Mutational analysis of a nanobody designed against a DUF2769 protein

A helical lysine stands out in the binding site of the DUF2769 domain-containing protein from Candidatus Bathyarchaeota, since it meets both an aromatic ring and an acid of the starting nanobody (VHH). The site also includes prolines, isoleucines, cysteines and several glutamates. All structures and effects on binding described here are computed, and none is measured.

Target sequence, possibly one domain of the protein: MTTNKINKSLCICPTCPTYNECAKDNEELLYCVSGRSITCITKESGCICPACKIAENLGLTKDYFCVYGTEKKQRGLK

Starting nanobody: QVQLVESGGGLVQAGGSLRLSCAVSGRTSGILFSGWFRQAPGKEREFVATIYPTDGSTLYADSVKGRFTISRDTAKNMVFLQMNSLKIEDTALYYCAVFRYDGYYSSGYRGGYSYWGQGTQVTVSS

Modelled complex:
């Protein structure tokens, strides 16, 4: 990703049912790249990651990145 | 405010087809994407399909790939879902949704909003 800049305007996390007021107040974004929410999101309440163009363009197949972390993390880091 | 009105649902035999329509009105600027979601009784709402207005690209849930097609009519502010080869497991309340940012600033945003219709029932019988 060092040669390609992720367009933050494509991030749909703020529109997700699992995204809460804490995450909004902290302007959290791009969980699929940066990893899980450290302080705000701990519970699944519906997921729209399958609808996300950023996740699709990165070839990601997991969901709930805000709760469980990046694809690599969820796959066990191998 | 954005208002969404779905239509086109109904009862259909397995193997049949339906076309859902969604009329989108109100504040339509700033929409990131539009889509269809569905909810069967006792289950969580699940993603079906999305279309992005900027480039027309589409995404589909694996369960509907090759059978469903999302499209839009930009001039009429309409979103459609063509459903072919329907299966009993496609039975659900189908919601049209739009997703937009509030706040137009390029460096920041205040959060996003989702707007949902009331849904249109699709019932697939054997």
């Amino acid at each position: 990703m060092t040669t390609n800049k992720i367009n933050k305007s494509l991030c749909i996390c703020p529109t997700c049912p699992t995204y809460n007021e804490c995450a909004k107040d902290n302007e959290e974004l791009l969980y699929c790249v940066s990893g899980r929410s450290i302080t705000c999101i701990t519970k699944e309440s519906g997921c729209i990651c399958p609808a996300c163009k950023i996740a699709e363009n990165l070839g990601l197949t997991k969901d709930y990145f805000c709760v469980y972390g990046t694809e690599k993390k969820q796959r066990g880091l191998k | 405010q954005v208002q969404l009105v779905e239509s086109g649902g109904g009862l259909v035999q397995a193997g049949g087809s339906l076309r859902l329509s969604c009329a989108v009105s109100g504040r339509t600027s700033g929409i990131l994407f539009s889509g269809w979601f569905r909810q069967a009784p006792g289950k969580e709402r699940e993603f079906v399909a999305t279309i992005y207005p900027t480039d027309g690209s589409t995404l589909y849930a694996d369960s509907v790939k090759g059978r469903f097609t999302i499209s839009r009519d930009t001039a009429k502010n309409m979103v459609f879902l063509q459903m072919n080869s329907l299966k009993i497991e496609d039975t659900a309340l189908y919601y049209c949704a739009v997703f937009r940012y509030d706040g137009y600033y390029s460096s920041g945003y205040r959060g996003g909003y989702s707007y949902w219709g009331q849904g249109t029932q699709v019932t697939v019988s054997s």

Numbering is sequential along each chain and follows no antibody scheme. All mutations are in the nanobody, and each mutant is compared with the template, the best design up to that point.

The mutant Y52→V/D55→Q alters CDR2, where Y52 lies against target K53 and hydrogen-bonds to the backbone of target A51 and K53, while D55 forms a salt bridge with the lysine. It underperforms in silico and is not kept. No reliable binding mode emerges. Losing the ring, its hydroxyl and the negative charge probably leaves target K53 poorly held, although the two mutations cannot be separated.

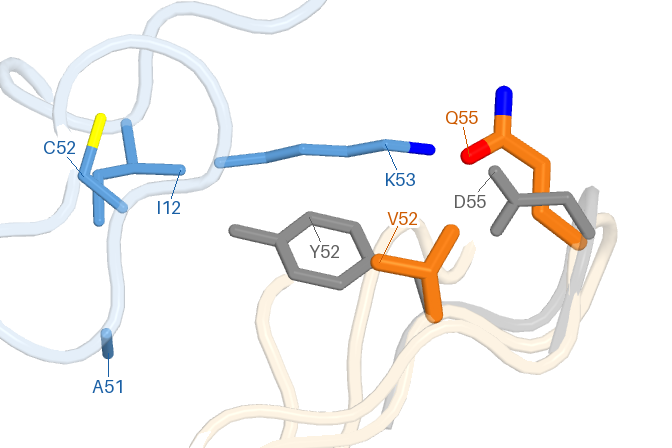
Y52→V/D55→Q overlaid on the template pose near target A51, C52 and K53, with old side chains in gray, new ones in orange and target residues in blue. Dashes in these pictures mark polar contacts in a single prediction; some don't hold up in repeat predictions, and the text doesn't count them.

Y101→W enlarges a CDR3 ring that rests on target S9 and hydrogen-bonds to the backbone of target C11. Predicted binding is stronger, and this mutant becomes the template. The tryptophan only grazes those residues, while nanobody Y113 gains a hydrogen bond to target K24. The benefit may therefore come from the way the loop settles around the larger ring.

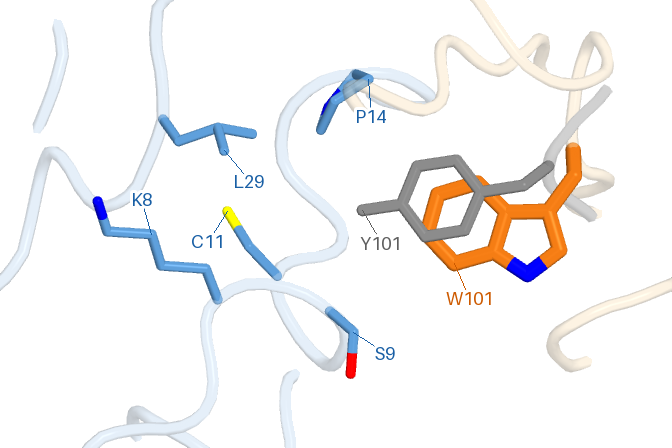
Y101→W beside target S9, C11 and P14.

In F99→Y/S114→T, both positions belong to CDR3. F99 sits against target T15 and I48, and S114 hydrogen-bonds to the backbone of target T15. The predicted effect is strongly negative, so the template stays. The mutant cannot be placed with confidence. An added hydroxyl near the isoleucine may be hard to accommodate, as may an added methyl near the target backbone.

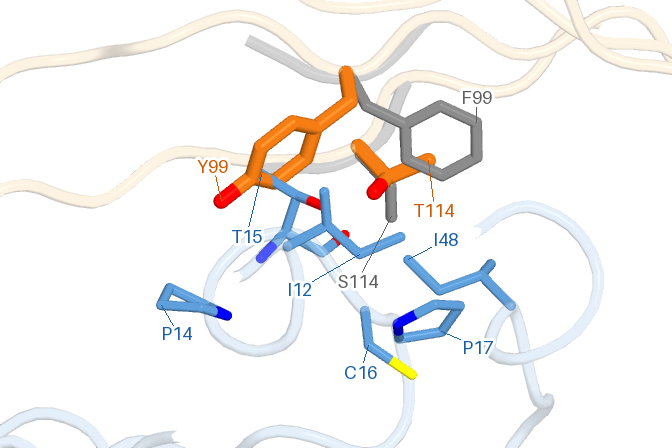
F99→Y/S114→T overlaid on the template pose, with target T15, P17 and I48.

S57→N/R110→Y replaces a CDR2 serine that hydrogen-bonds to target K53 and a CDR3 arginine that just brushes target P14. This mutant underperforms by a wide margin in silico and is discarded. Its position on the target is uncertain. Asparagine may miss the serine's hydrogen bond, or the arginine may matter more than its light contact suggests.

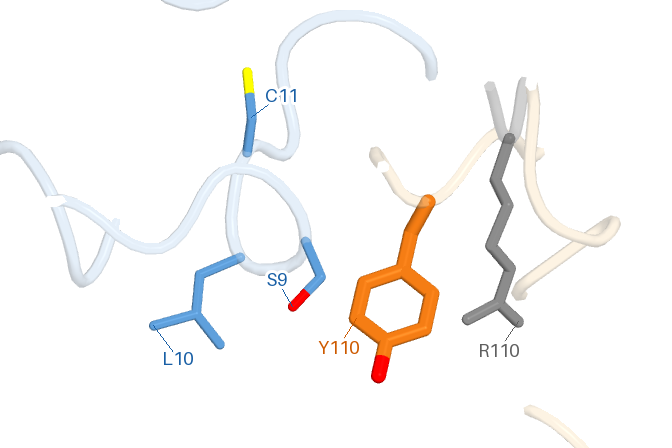
R110→Y near target S9, L10 and C11.

L59→R/G112→D introduces charge at two sites. L59 in CDR2 contacts target A51 and E56, and G112 in CDR3 lightly touches target P14 and T15. Predicted binding is much weaker, and neither mutation is retained. No dependable pose is found. Arginine could in principle pair with the glutamate, but either new charge might be costly to bury, and replacing glycine also restricts the backbone.

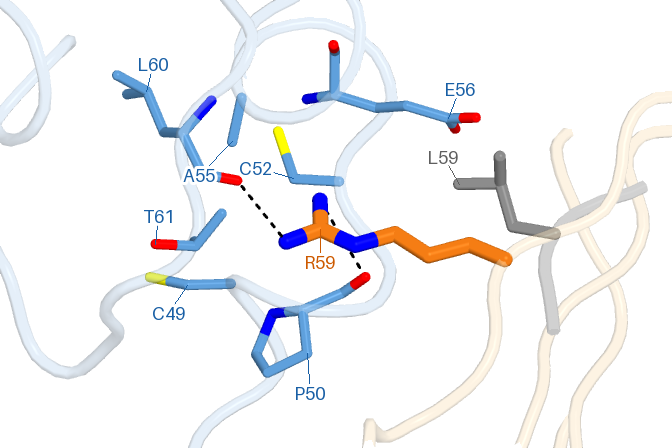
L59→R with target P50, C52 and E56.

L32→V/W101→H shrinks two side chains: L32 in CDR1, which leans on target I12, and W101, at the edge of target S9 and C11. The predicted effect is negative, leaving the template unchanged. The model does not settle on a binding mode. Reduced nonpolar surface is a plausible cause, though this pair alone cannot show at which position it matters.

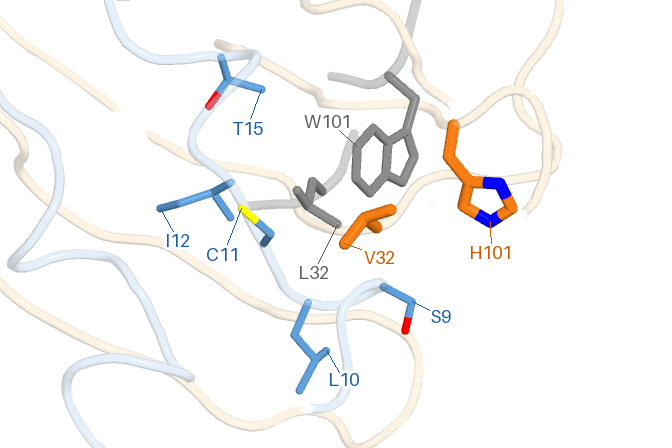
L32→V/W101→H near target S9, C11, I12 and T15.

L59→N/Y109→F makes one position more polar and another less so. L59 touches target A51 and E56, while Y109 in CDR3 covers target E27 and L29. The mutant outperforms the template in silico, and both mutations are carried forward. N59 lies against target P50 and A51, and F109 adds target P14 and Y19 to the tyrosine's partners. Nanobody F33 gains contact with target I48 and A51 as framework F37 and F47, respectively, lose it, and framework R45 hydrogen-bonds to the backbone of target S45. Phenylalanine may suit the proline and leucine surface, but the gain belongs to the pair.

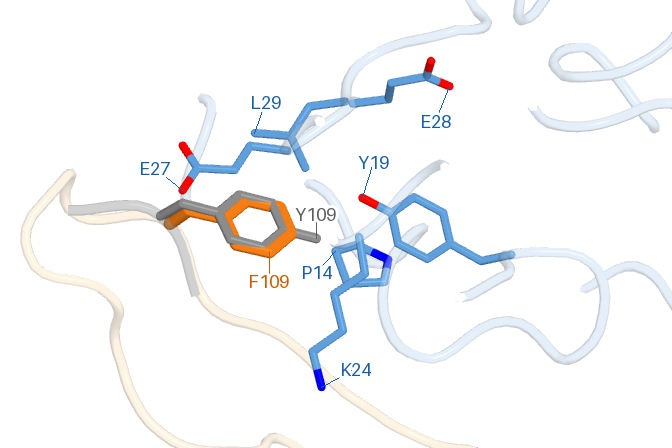
Y109→F among target P14, Y19, E27 and L29.

F109→L/R110→S removes the ring spanning target P14, Y19, E27 and L29, together with the arginine at the margin of target P14. Here predicted binding falls sharply, and the mutant is dropped. No trustworthy complex is obtained. Leucine offers less flat surface than phenylalanine, but the loss of arginine could equally be responsible.

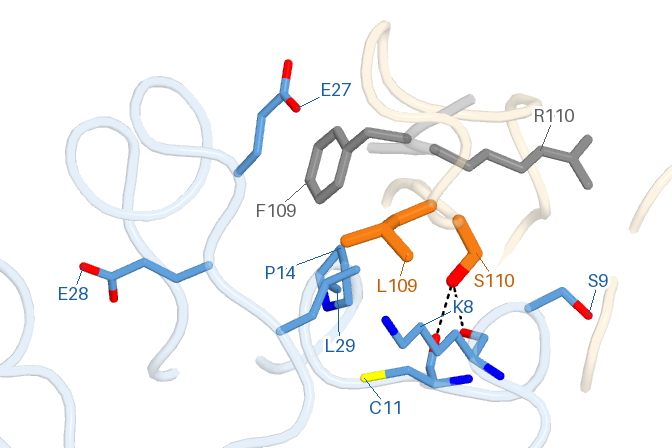
F109→L/R110→S near target C11, P14, E27 and L29.

S29→D/G111→T changes a CDR1 serine with no lasting target contact and a CDR3 glycine that skims target P14 and K24. The predicted effect is positive, making this the new template. D29 remains without a steady partner, whereas T111 hydrogen-bonds to target K24, a plausible but unisolated source of the gain. Nanobody Y105 now hydrogen-bonds to target Y19 and touches target L29, and nanobody F37 returns to target I48. In exchange, nanobody W101, D102 and S107 lose their contacts with target P14, K24 and E27, respectively.

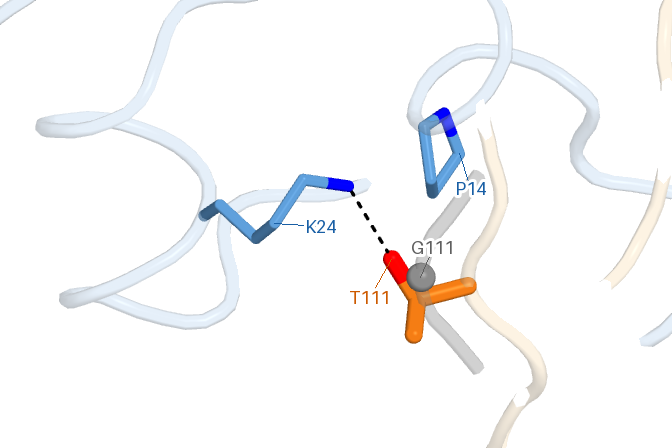
G111→T beside target P14 and K24.

N59→L restores the original leucine in place of an asparagine that contacts target P50 and A51 and, in this template, hydrogen-bonds to the proline's backbone. Predicted binding is weaker, so N59 stays. Leucine shifts back to target A51 and E56, nanobody F33 leaves target I48, and nanobody E44 comes close to the like-charged target E44. Contacts regained by nanobody F47 and S114 do not make up the difference. This single mutation suggests that a compact polar side chain seats the nanobody better here.

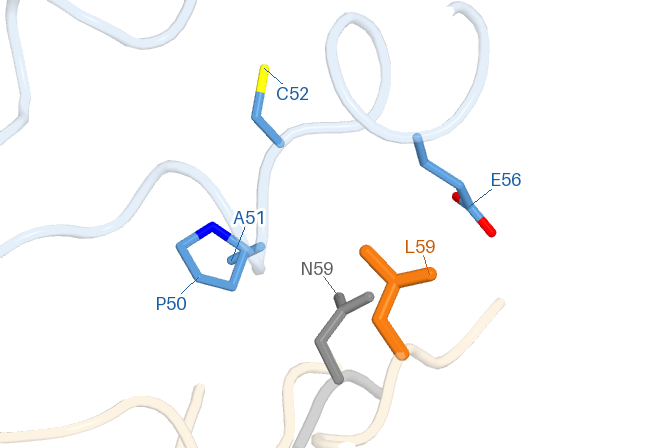
N59→L with target P50, A51 and E56.

Y105→K/Y113→T removes two CDR3 rings. Y105 lies across target P14, K24, E27 and L29 and hydrogen-bonds to target Y19, while Y113 rests on target K24. In silico the mutant outperforms the template and replaces it. K105 forms a salt bridge with target E27 and a hydrogen bond to the backbone of target K24, and T113 only grazes target P14 and T15. Nanobody S107 takes over from S106 in bonding to target E27, and nanobody W101 and F109 meet target P14, although F37 leaves target I48. A positive charge probably suits this acidic loop, but its share of the gain is not isolated.

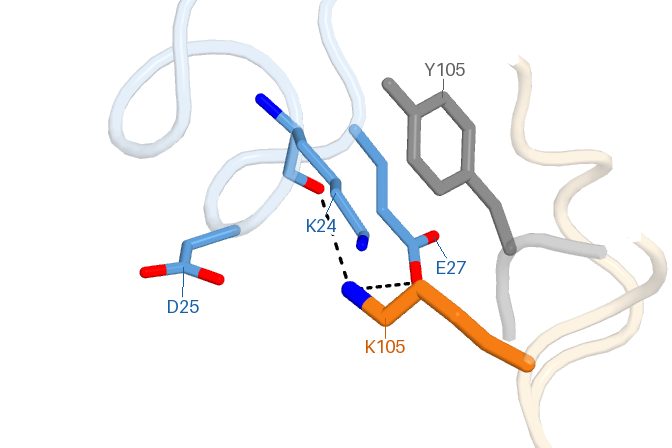
Y105→K near target K24, D25 and E27, with the previous nanobody overlaid on the new pose.

F109→Y/R110→L returns a hydroxyl to the ring over target P14, E27 and L29 and puts leucine in place of the arginine that brushes target P14. The predicted effect is large and negative, and the template is retained. The binding mode is unresolved. Because earlier templates accommodate Y109, the loss of R110 is the likelier cause.

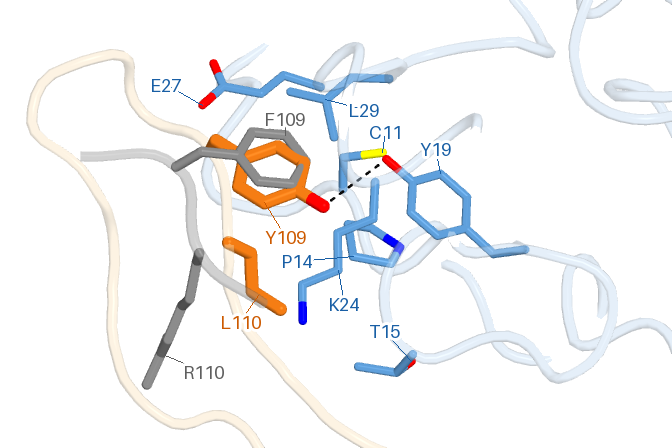
F109→Y/R110→L among target P14, Y19, E27 and L29.

F99→K/S107→P replaces the ring against target T15 and I48 and the CDR3 serine that hydrogen-bonds to target E27. The mutant falls far below the template in predicted binding and is set aside. It has no well-defined placement. Lysine would bring a charge into a largely nonpolar contact, while proline removes the hydroxyl and may distort the loop.

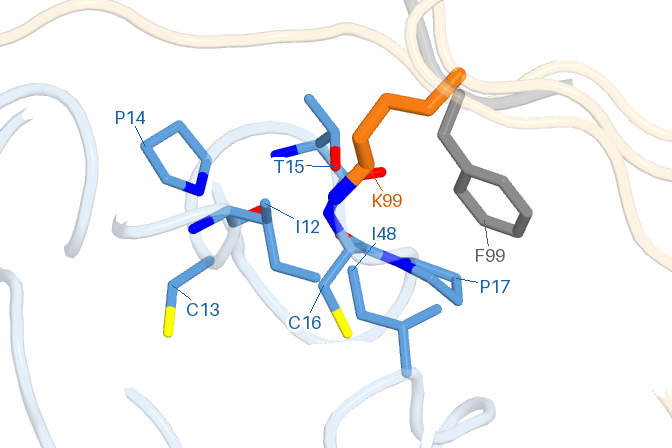
F99→K overlaid on the template pose, with target I12, T15 and I48.

N59→Y/S114→G enlarges the residue against target P50 and A51 and removes a side chain lying loosely beside target T15, C16 and P17. It underperforms severely in silico and is not adopted. The modelled complex is too uncertain to give contacts. Tyrosine may be too bulky for the asparagine's site, or glycine may loosen the end of CDR3.

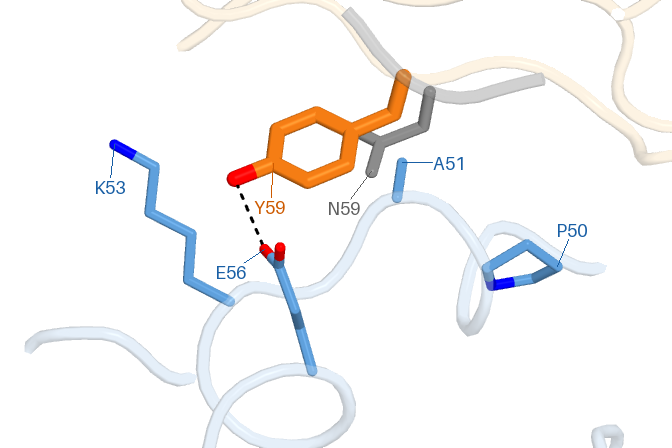
N59→Y near target P50, A51, K53 and E56.

R110→Y changes only the arginine at the fringe of target P14. Predicted binding is far weaker, and R110 is kept. The tyrosine does contact target C11 and P14 and hydrogen-bonds to the cysteine's backbone, while nanobody F37 and D55 regain target I48 and K53. However, nanobody L32, F33 and N59 lose target I12, I48 and P50, respectively. The arginine may support a CDR3 shape that lets the other loops seat properly, which would fit the large predicted loss in every mutant that replaces it.

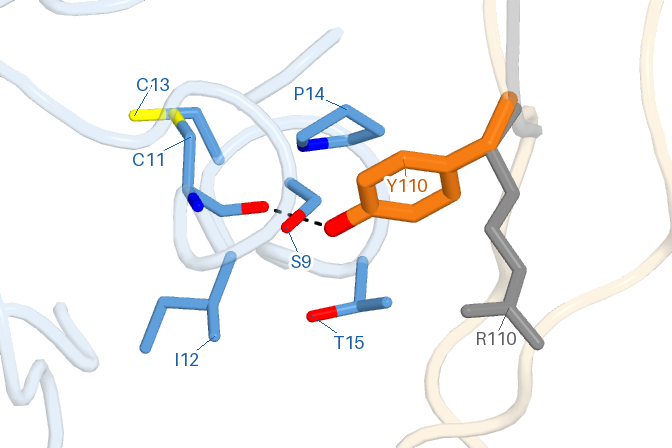
R110→Y beside target C11, I12 and P14.

L32→V/S114→N shortens the leucine on target I12 and enlarges the serine near target T15, C16 and P17. The predicted effect is neutral, and the template stands. V32 makes only glancing contact with target I12 and T15, whereas N114 hydrogen-bonds to the backbone of target T15 and lies against target P17. Nanobody D55 pairs with target K53, and nanobody K105 bonds to the backbone of target D25. These gains may offset the looser nonpolar contact.

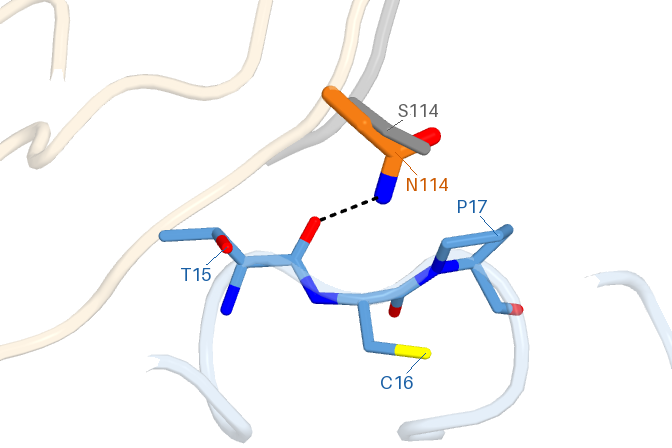
S114→N with target T15, C16 and P17.

T54→D adds a negative charge at a CDR2 position with no persistent target contact. Predicted binding is essentially unchanged, and the mutation is not carried forward. The aspartate also finds no steady partner, which probably explains the lack of effect.

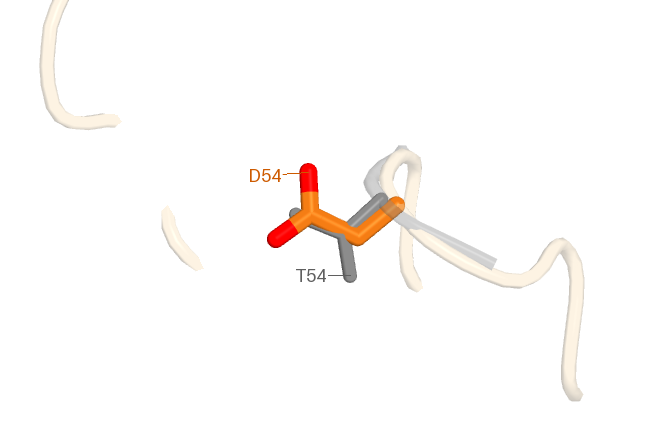
T54→D, with no target residue near enough to be drawn.

The best design overall carries S29→D/L59→N/Y101→W/Y105→K/Y109→F/G111→T/Y113→T. It far outperforms the starting nanobody in silico, and its interface is predicted with moderate confidence.

Final nanobody: QVQLVESGGGLVQAGGSLRLSCAVSGRTDGILFSGWFRQAPGKEREFVATIYPTDGSTNYADSVKGRFTISRDTAKNMVFLQMNSLKIEDTALYYCAVFRWDGYKSSGFRTGTSYWGQGTQVTVSS

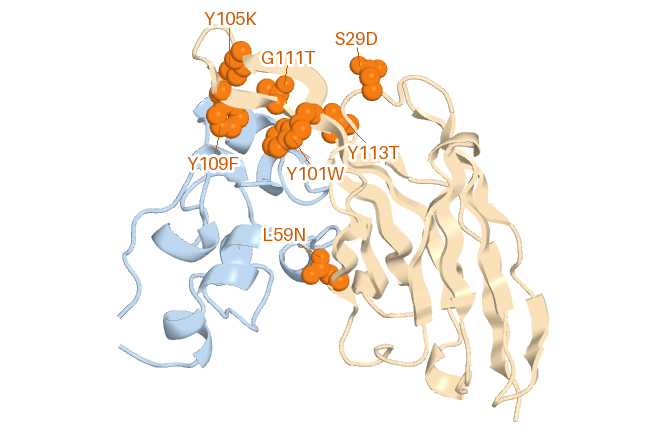
The final complex, with the target in pale blue, the nanobody in pale orange and side chains that differ from the start as orange spheres.

The predictions favor a binder that covers the target's nonpolar patches with hydrophobic, mostly aromatic side chains. Nanobody L32 and F33 cover target I12, F33 and F99 meet target I48, and W101 and F109 lie on target P14, with F109 extending to target L29. Framework F37, F47 and W116 contact target C47, P50 and P17, respectively. Around these patches, the favored designs supply polar partners: Y52 and S57 for target K53, a compact asparagine at position 59 beside target P50 and A51, K105 and S107 for target E27, and T111 next to target K24.

The clearest changes to avoid are tyrosine in place of R110 and leucine in place of N59, each unfavorable on its own in silico. Paired mutations also argue, less directly, against other replacements of R110, long or bulky residues at position 59, polar groups at position 99, smaller side chains at positions 101 and 109, and the joint loss of Y52 and D55. Added contacts are not enough to strengthen predicted binding, and the favored designs make them while keeping CDR1, CDR2 and CDR3 seated together.